User: What is the target, and where does the binder sit on it?

Expert: The target is ThiS from Desulfosarcina, a small sulfur carrier protein in thiamine biosynthesis. A nanobody is modelled against a site made of strands, a short helix and nearby loops, with both hydrophobic and acidic side chains.

User: Here are the sequences, each numbered sequentially, without an antibody numbering scheme.

Target: MVYLDDIAIAWQEGMTVADLLDDVAADYHYAVVKLDGRLVSRPHFASTPVTDGSRIVPLPMIAGG

Starting nanobody: QVQLVESGGGLVQAGGSLRLSCAASGSIPSILIYGWYRQAPGKQRDFLAVITSKGRTHYADSVKGRFTISRDNAKNTAYLQMNSLKVEDTAVYYCAALVGIATFDKYWGQGTQVTVSS

Here is the predicted structure of the unmutated complex.
């Protein structure tokens, strides 16, 4: 299982952050996600694997202030 | 602002079937994931099923083969077909939706009671 916030979806071996977001959020732009407590920026989504039991959330848009 | 309204719950005999609906309304750009959960008295809310925008599904082992989640994106509605119901399926059933624009925003319905009698 992979957890989007606290919602679980199926995990597949070899799944990347890009694959996951393509499955669930193809029409949306996310600049940064938090994957198991670490930050992953969009240029690295396709090269960042998601493991079984991973938790991922997008970060809010970073704004000055 | 997304509002979720469940319907289709009620009293059913063991072995019977029910179909729950979860209608989403309001300012809905796109719903990424619908999920169904249930909570029996005195227990924590349990995951049952989830369906992604591309139709990928996952089920809890306790309901796999008996329950089927589906969605109609044109109607912004999700469904839970529940077959071969057992007394232990008695619970309040909740729909959840994950909506994502800049962040993941999760919404819950108010719940619908399902009671399975022997």
């Amino acid at each position: 299982m992979v957890y989007l916030d606290d919602i679980a979806i199926a995990w597949q071996e070899g799944m990347t952050v890009a694959d996951l977001l393509d499955d669930v959020a193809a029409d949306y732009h996310y600049a940064v996600v938090k994957l198991d407590g670490r930050l992953v920026s969009r240029p690295h989504f396709a090269s960042t694997p998601v493991t079984d039991g991973s938790r991922i959330v997008p970060l809010p848009m970073i704004a000055g202030g | 602002q997304v509002q979720l309204v469940e319907s289709g719950g009620g009293l059913v005999q063991a072995g019977g079937s029910l179909r729950l609906s979860c209608a989403a309304s309001g300012s809905i750009p796109s719903i990424l994931i619908y999920g169904w959960y249930r909570q029996a008295p005195g227990k924590q809310r349990d995951f049952l099923a989830v369906i992604t925008s591309k139709g990928r599904t996952h089920y809890a082992d306790s309901v796999k083969g008996r329950f089927t989640i589906s969605r109609d994106n044109a109607k912004n509605t999700a469904y839970l077909q529940m077959n071969s119901l057992k007394v232990e399926d008695t619970a309040v059933y909740y729909c959840a939706a994950l909506v994502g624009i800049a962040t993941f925003d999760k919404y819950w319905g108010q719940g619908t009671q399902v009671t399975v009698s022997s």

How should I read the outcomes?

Expert: Every structure and change in binding is a model's prediction, plausible perhaps, but unmeasured. Each design is one edit to the current lead, initially the starting nanobody, and is compared with that lead.

User: What does asparagine in place of Ala102, in CDR3, do?

Expert: Computed binding goes down. Alanine only grazes the target's Tyr30, Pro58 and Leu59, and with asparagine the complex cannot be placed reliably. A larger, polar group may fit poorly beside these mostly hydrophobic residues.

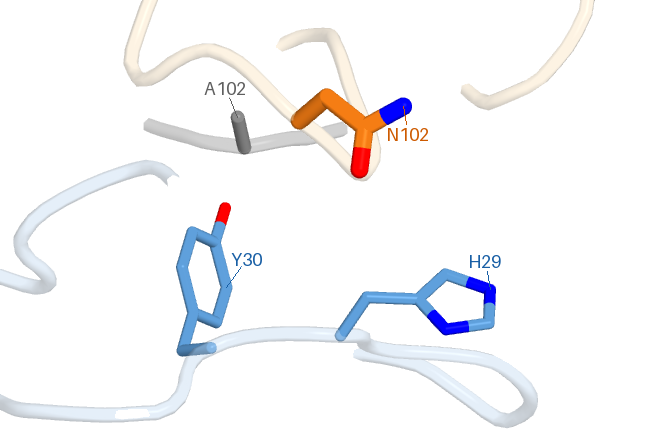
Asparagine in place of Ala102 near the target's His29 and Tyr30, with the old side chain gray, the new one orange and target residues blue. Only one of the repeated predictions is pictured each time, with dashes for its possible hydrogen bonds; the description keeps to bonds found in a majority of the models.

User: And tryptophan in place of Phe104, also in CDR3?

Expert: Computed binding holds about level. Phenylalanine lies against the target's Leu4, Tyr30, Val57 and Pro58. Tryptophan keeps these, reaches Asp5, Leu21 and Ile56, and hydrogen bonds to Tyr30. The patch seems to accept a larger ring without rewarding it, so phenylalanine stays.

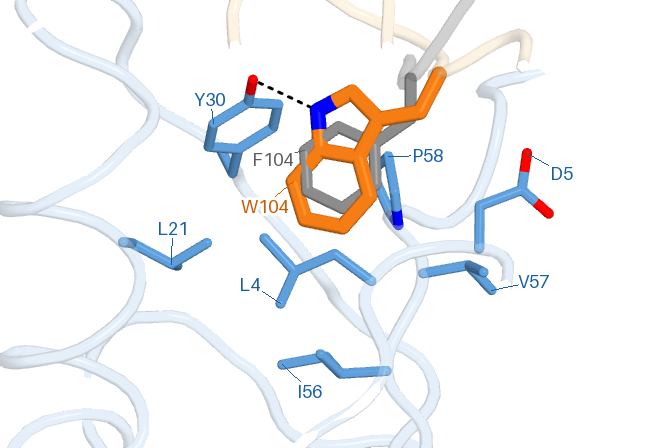
Tryptophan in place of Phe104, with target residues including Leu4, Tyr30 and Pro58.

User: What about glycine in place of Ser30, in CDR1?

Expert: Computed binding hardly moves. Serine makes a backbone hydrogen bond with the target's Tyr28, whereas glycine just brushes that residue, suggesting the bond matters little.

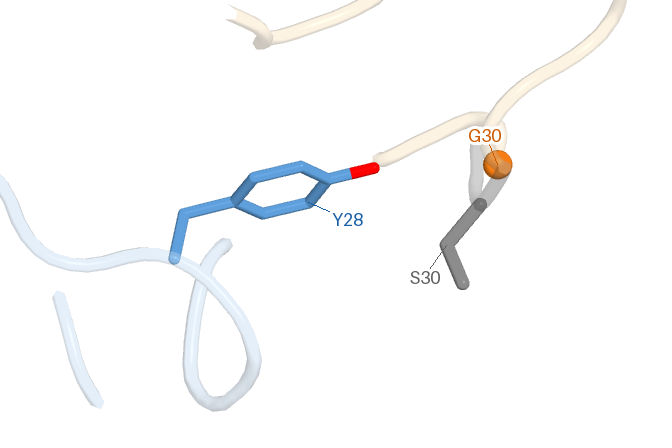
Glycine in place of Ser30, beside the target's Tyr28.

User: Tyrosine in place of Phe104?

Expert: Computed binding goes down, and no dependable pose emerges. Tyrosine adds only a hydroxyl, which may be hard to bury near the target's Leu4, Val57 and Pro58 without a hydrogen bond partner.

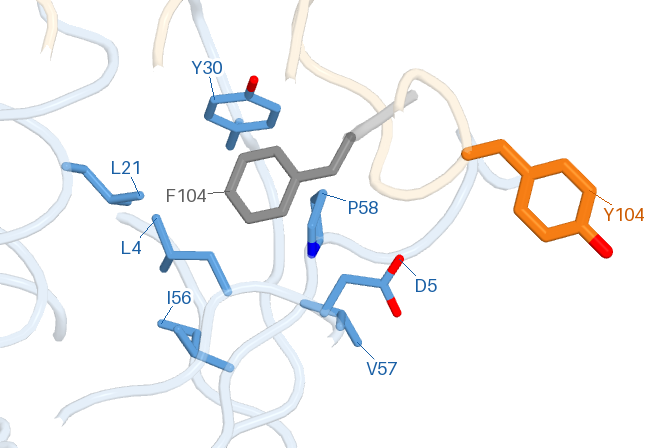
Tyrosine in place of Phe104, laid onto the lead's pose, with target residues including Leu4, Val57 and Pro58.

User: How does isoleucine in place of Leu32, in CDR1, fare?

Expert: Computed binding is about the same. Leucine rests on the target's Val24, Ala25 and Tyr28, and isoleucine on Val24 and Ala26. The binder's Thr52 also loses its hydrogen bond to target Asp23. A similar hydrophobic side chain apparently serves about as well.

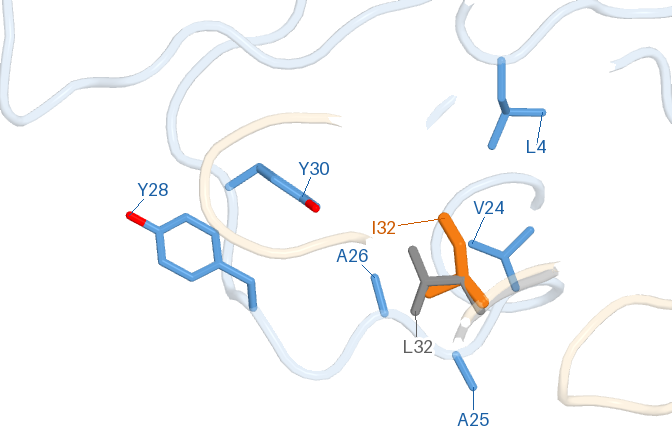
Isoleucine in place of Leu32, with the target's Val24, Ala25, Ala26 and Tyr28.

User: Lysine in place of Gly100, in CDR3?

Expert: Computed binding goes down. Glycine lightly touches the target's Tyr28 and Tyr30, while lysine leaves the pose uncertain. The loop may need glycine's small size or flexibility here.

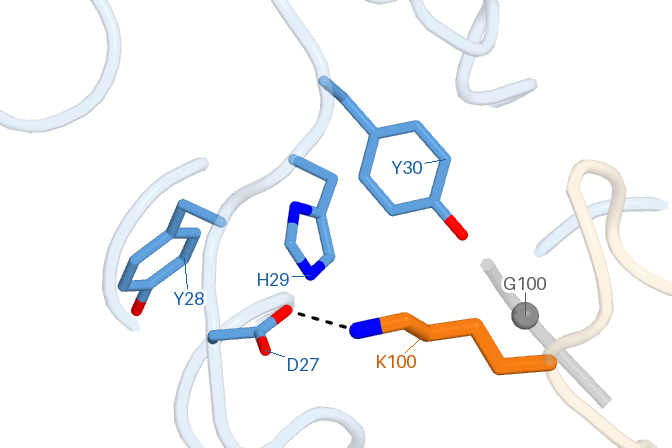
Lysine in place of Gly100, near the target's Tyr28 and Tyr30.

User: What happens with arginine in place of Leu32?

Expert: Down goes computed binding, with no trustworthy placement of the nanobody. A charged group is probably a poor substitute for leucine against the target's Val24, Ala25 and Tyr28.

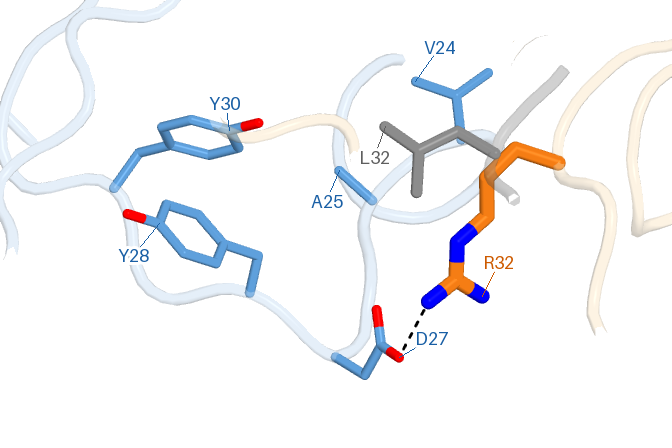
Arginine in place of Leu32, with the target's Val24, Ala25 and Tyr28.

User: And asparagine in place of His58, in CDR2?

Expert: Computed binding is essentially unchanged. Both side chains meet the target's Met1 and Ala10, so the ring seems dispensable. Elsewhere, binder Thr52 gains contact with target Ile9, and binder Lys106 sits less snugly against target Asp6.

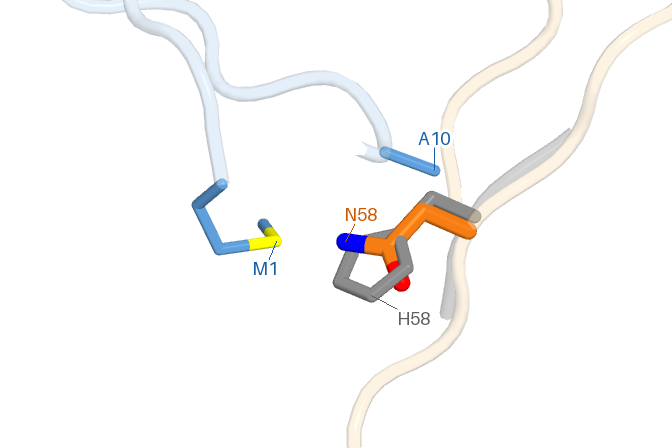
Asparagine in place of His58, beside the target's Met1 and Ala10.

User: Tyrosine in place of Ile33, in CDR1?

Expert: Computed binding goes down. Isoleucine nestles among the target's Leu4, Ile7 and Val24, and tyrosine yields no reliable pose. Its ring may be too bulky, or its hydroxyl too polar, for that spot.

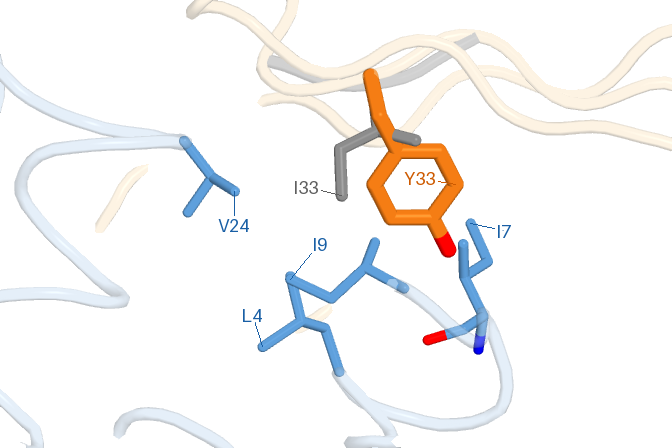
Tyrosine in place of Ile33, laid onto the lead's pose, with the target's Leu4, Ile7, Ile9 and Val24.

User: What about serine in place of Lys106, in CDR3?

Expert: Computed binding goes up sharply, and this design becomes the current lead. Lysine lies along the target's Asp6 and Ile7, forming a salt bridge with Asp6. Serine keeps the Ile7 contact and hydrogen bonds to Asp5 and Asp6, including a backbone bond with Asp5.

Other contacts shift too. Binder Phe47 reaches target Met1, binder Ala96 meets target Ile7, and binder Thr103 hydrogen bonds to the backbone of target Pro58. Meanwhile, binder Ile33 leaves target Ile7 and binder Lys54 eases off target Asp23. The short side chain probably lets CDR3 settle closer, which could outweigh an exposed salt bridge.

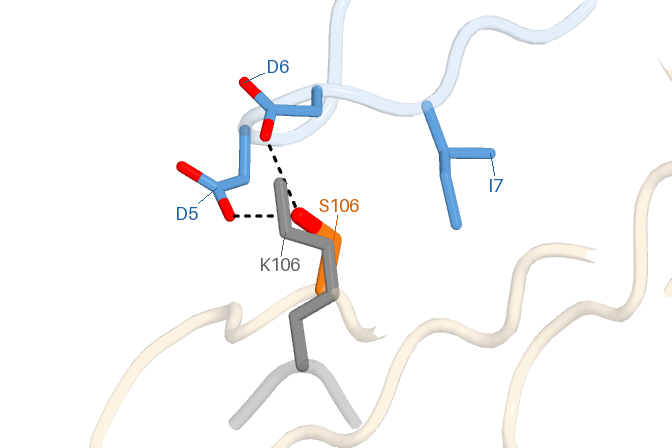
Serine in place of Lys106, with the target's Asp5, Asp6 and Ile7.

User: Glutamate in place of Gly100?

Expert: Computed binding goes down against the new lead. Glycine now makes a backbone hydrogen bond with the target's Tyr30. Glutamate also bonds to Tyr30 and leans on it, while binder Leu32 trades target Tyr28 for Val24. These contacts do not clearly explain the drop, but with lysine also unfavorable, a long side chain of either charge may disturb the loop.

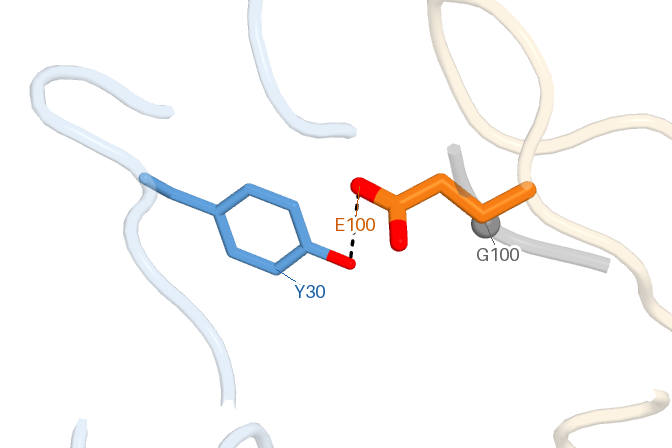
Glutamate in place of Gly100, beside the target's Tyr30.

User: How about valine in place of Ile33?

Expert: Computed binding goes up, making this the current lead, with Ser106 retained. Isoleucine by now contacts just the target's Val24, whereas valine reaches Ile7, Ile9 and Val24. Binder Ser53 and Lys54 gain contacts with target Asp23, and binder Trp108 hydrogen bonds to target Asp6. Together with the tyrosine result, this suggests a tight space where a smaller hydrophobic residue lets the surfaces close.

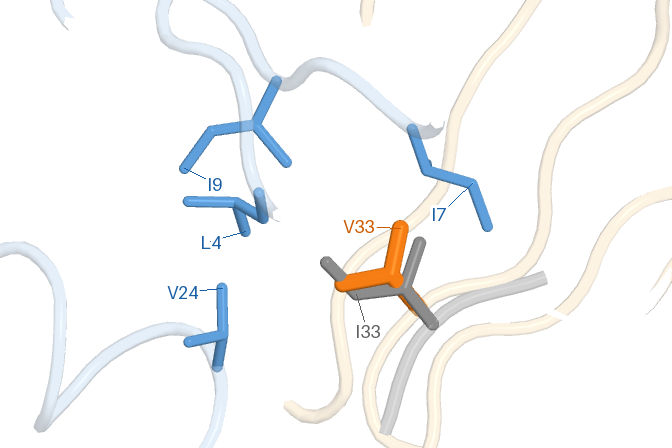
Valine in place of Ile33, with the target's Leu4, Ile7, Ile9 and Val24.

User: Aspartate in place of Pro29, in CDR1?

Expert: Computed binding goes down. Proline only skims the target's Tyr28, and aspartate makes no consistent contact. So small a change in contacts explains little; proline may help shape the loop, or negative charge may be unwelcome near this acidic target.

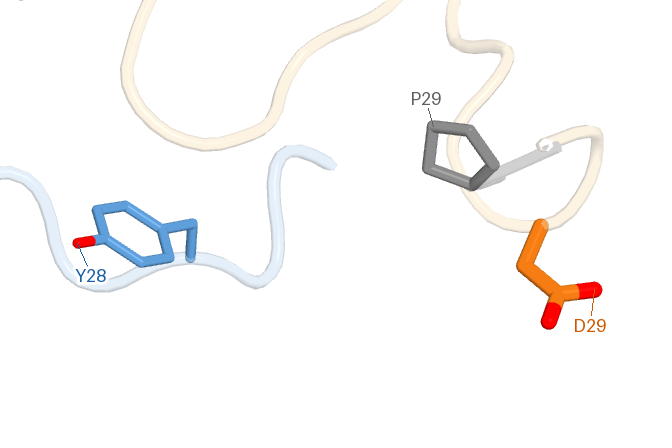
Aspartate in place of Pro29, near the target's Tyr28.

User: And tyrosine in place of Arg56, in CDR2?

Expert: With this edit, computed binding goes down. Arginine forms a salt bridge with the target's Asp23 and hydrogen bonds to the backbone of Ala10. Tyrosine merely rests against Asp23, so losing those polar links is the likely cost.

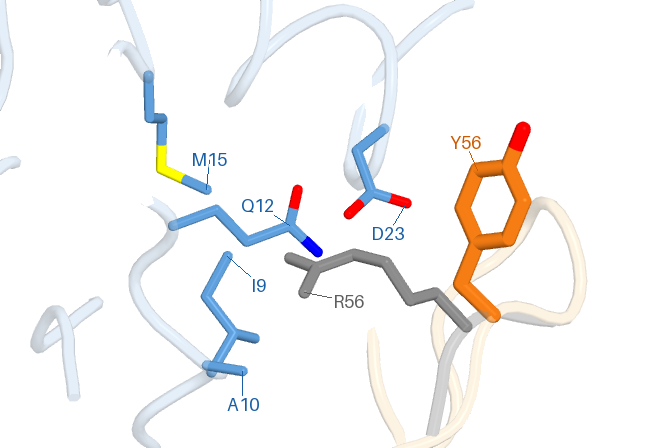
Tyrosine in place of Arg56, with target residues including Ala10 and Asp23.

User: Serine in place of His58?

Expert: Computed binding stays roughly where it is. Serine keeps only faint contact with the target's Met1 and Ala10, again suggesting that histidine contributes little there.

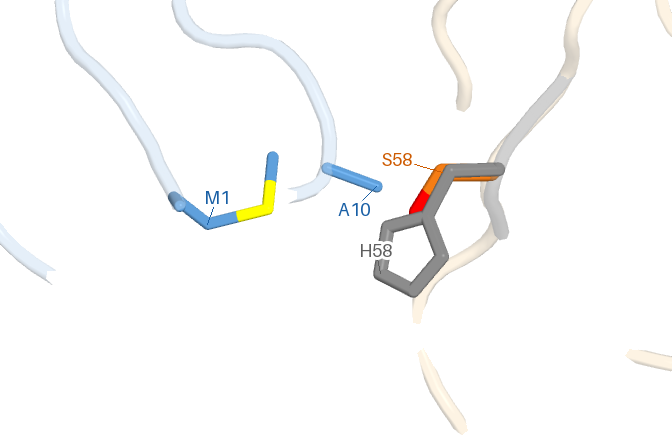
Serine in place of His58, near the target's Met1 and Ala10.

User: What does phenylalanine in place of Leu32 do?

Expert: It makes no real difference to computed binding. The ring covers the target's Val24, Ala25 and Tyr28 as leucine does, though binder Trp108 loses its hydrogen bond to target Asp6. Hydrophobic character seems to matter more here than shape.

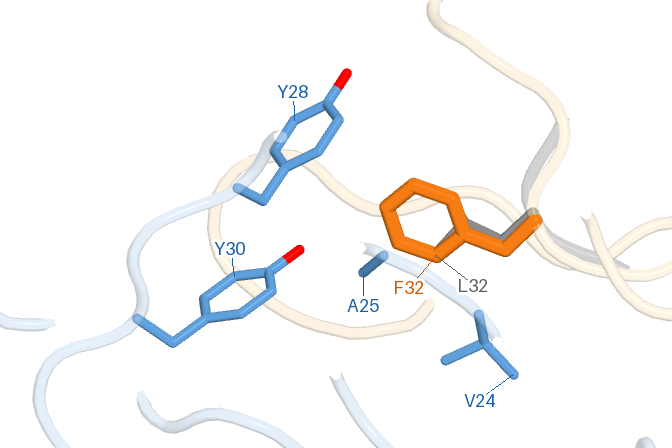
Phenylalanine in place of Leu32, with the target's Val24, Ala25, Tyr28 and Tyr30.

User: Phenylalanine in place of Ser30?

Expert: Computed binding is steady. In the current lead, serine only grazes the target's Tyr28, and phenylalanine does likewise. With glycine also tolerated, this position looks peripheral.

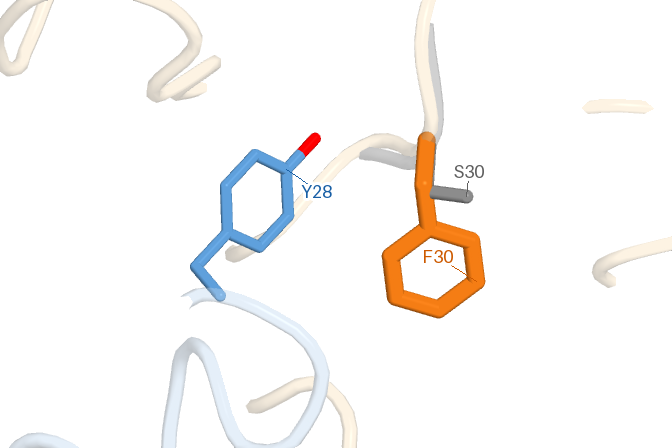
Phenylalanine in place of Ser30, beside the target's Tyr28.

User: And methionine in place of Phe104?

Expert: Computed binding goes down steeply. Phenylalanine now sits against the target's Leu4, Ile56, Val57 and Pro58. Methionine keeps Leu4 and Pro58 and touches Tyr30, but loses Ile56 and Val57. Despite some new contacts elsewhere, binder Leu32 also leaves target Ala25 and Tyr28, and binder Val50 leaves target Ile9. A slim, flexible chain probably cannot anchor this patch as a broad ring does.

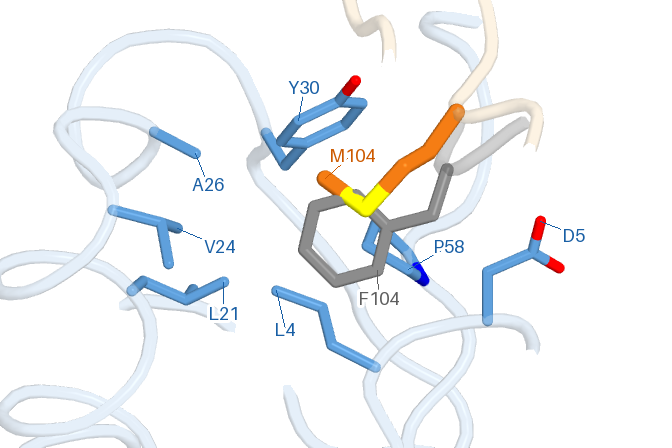
Methionine in place of Phe104, with target residues including Leu4, Tyr30 and Pro58.

User: Which design comes out best overall?

Expert: The one with serine in place of Lys106 and valine in place of Ile33. Its computed binding is far above the start's, with moderate confidence in the predicted interface.

Its sequence is: QVQLVESGGGLVQAGGSLRLSCAASGSIPSILVYGWYRQAPGKQRDFLAVITSKGRTHYADSVKGRFTISRDNAKNTAYLQMNSLKVEDTAVYYCAALVGIATFDSYWGQGTQVTVSS

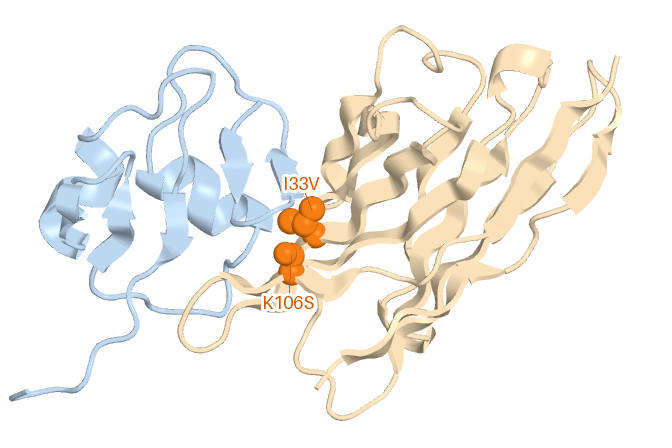
The final complex, with the target pale blue, the binder pale orange and the side chains that differ from the start as orange spheres.

User: So what does this target want from a binder?

Expert: The predictions favor a close hydrophobic fit bordered by polar links to aspartates. On the binder, that means phenylalanine or tryptophan at 104 for the target's Leu4 and Ile56 to Pro58, and compact valine at 33 for its Ile7, Ile9 and Val24. Position 32 suits a hydrophobic residue against target Val24. At the edges, they favor a short hydrogen bonding serine at 106 for target Asp5 and Asp6, and arginine at 56 for target Asp23.

Binder positions 30 and 58 tolerate the edits tried, while Pro29, Gly100 and Ala102 look best kept. The predictions argue against tyrosine at 33, 56 or 104, methionine at 104, asparagine at 102, aspartate at 29, arginine at 32, and long charged side chains at 100.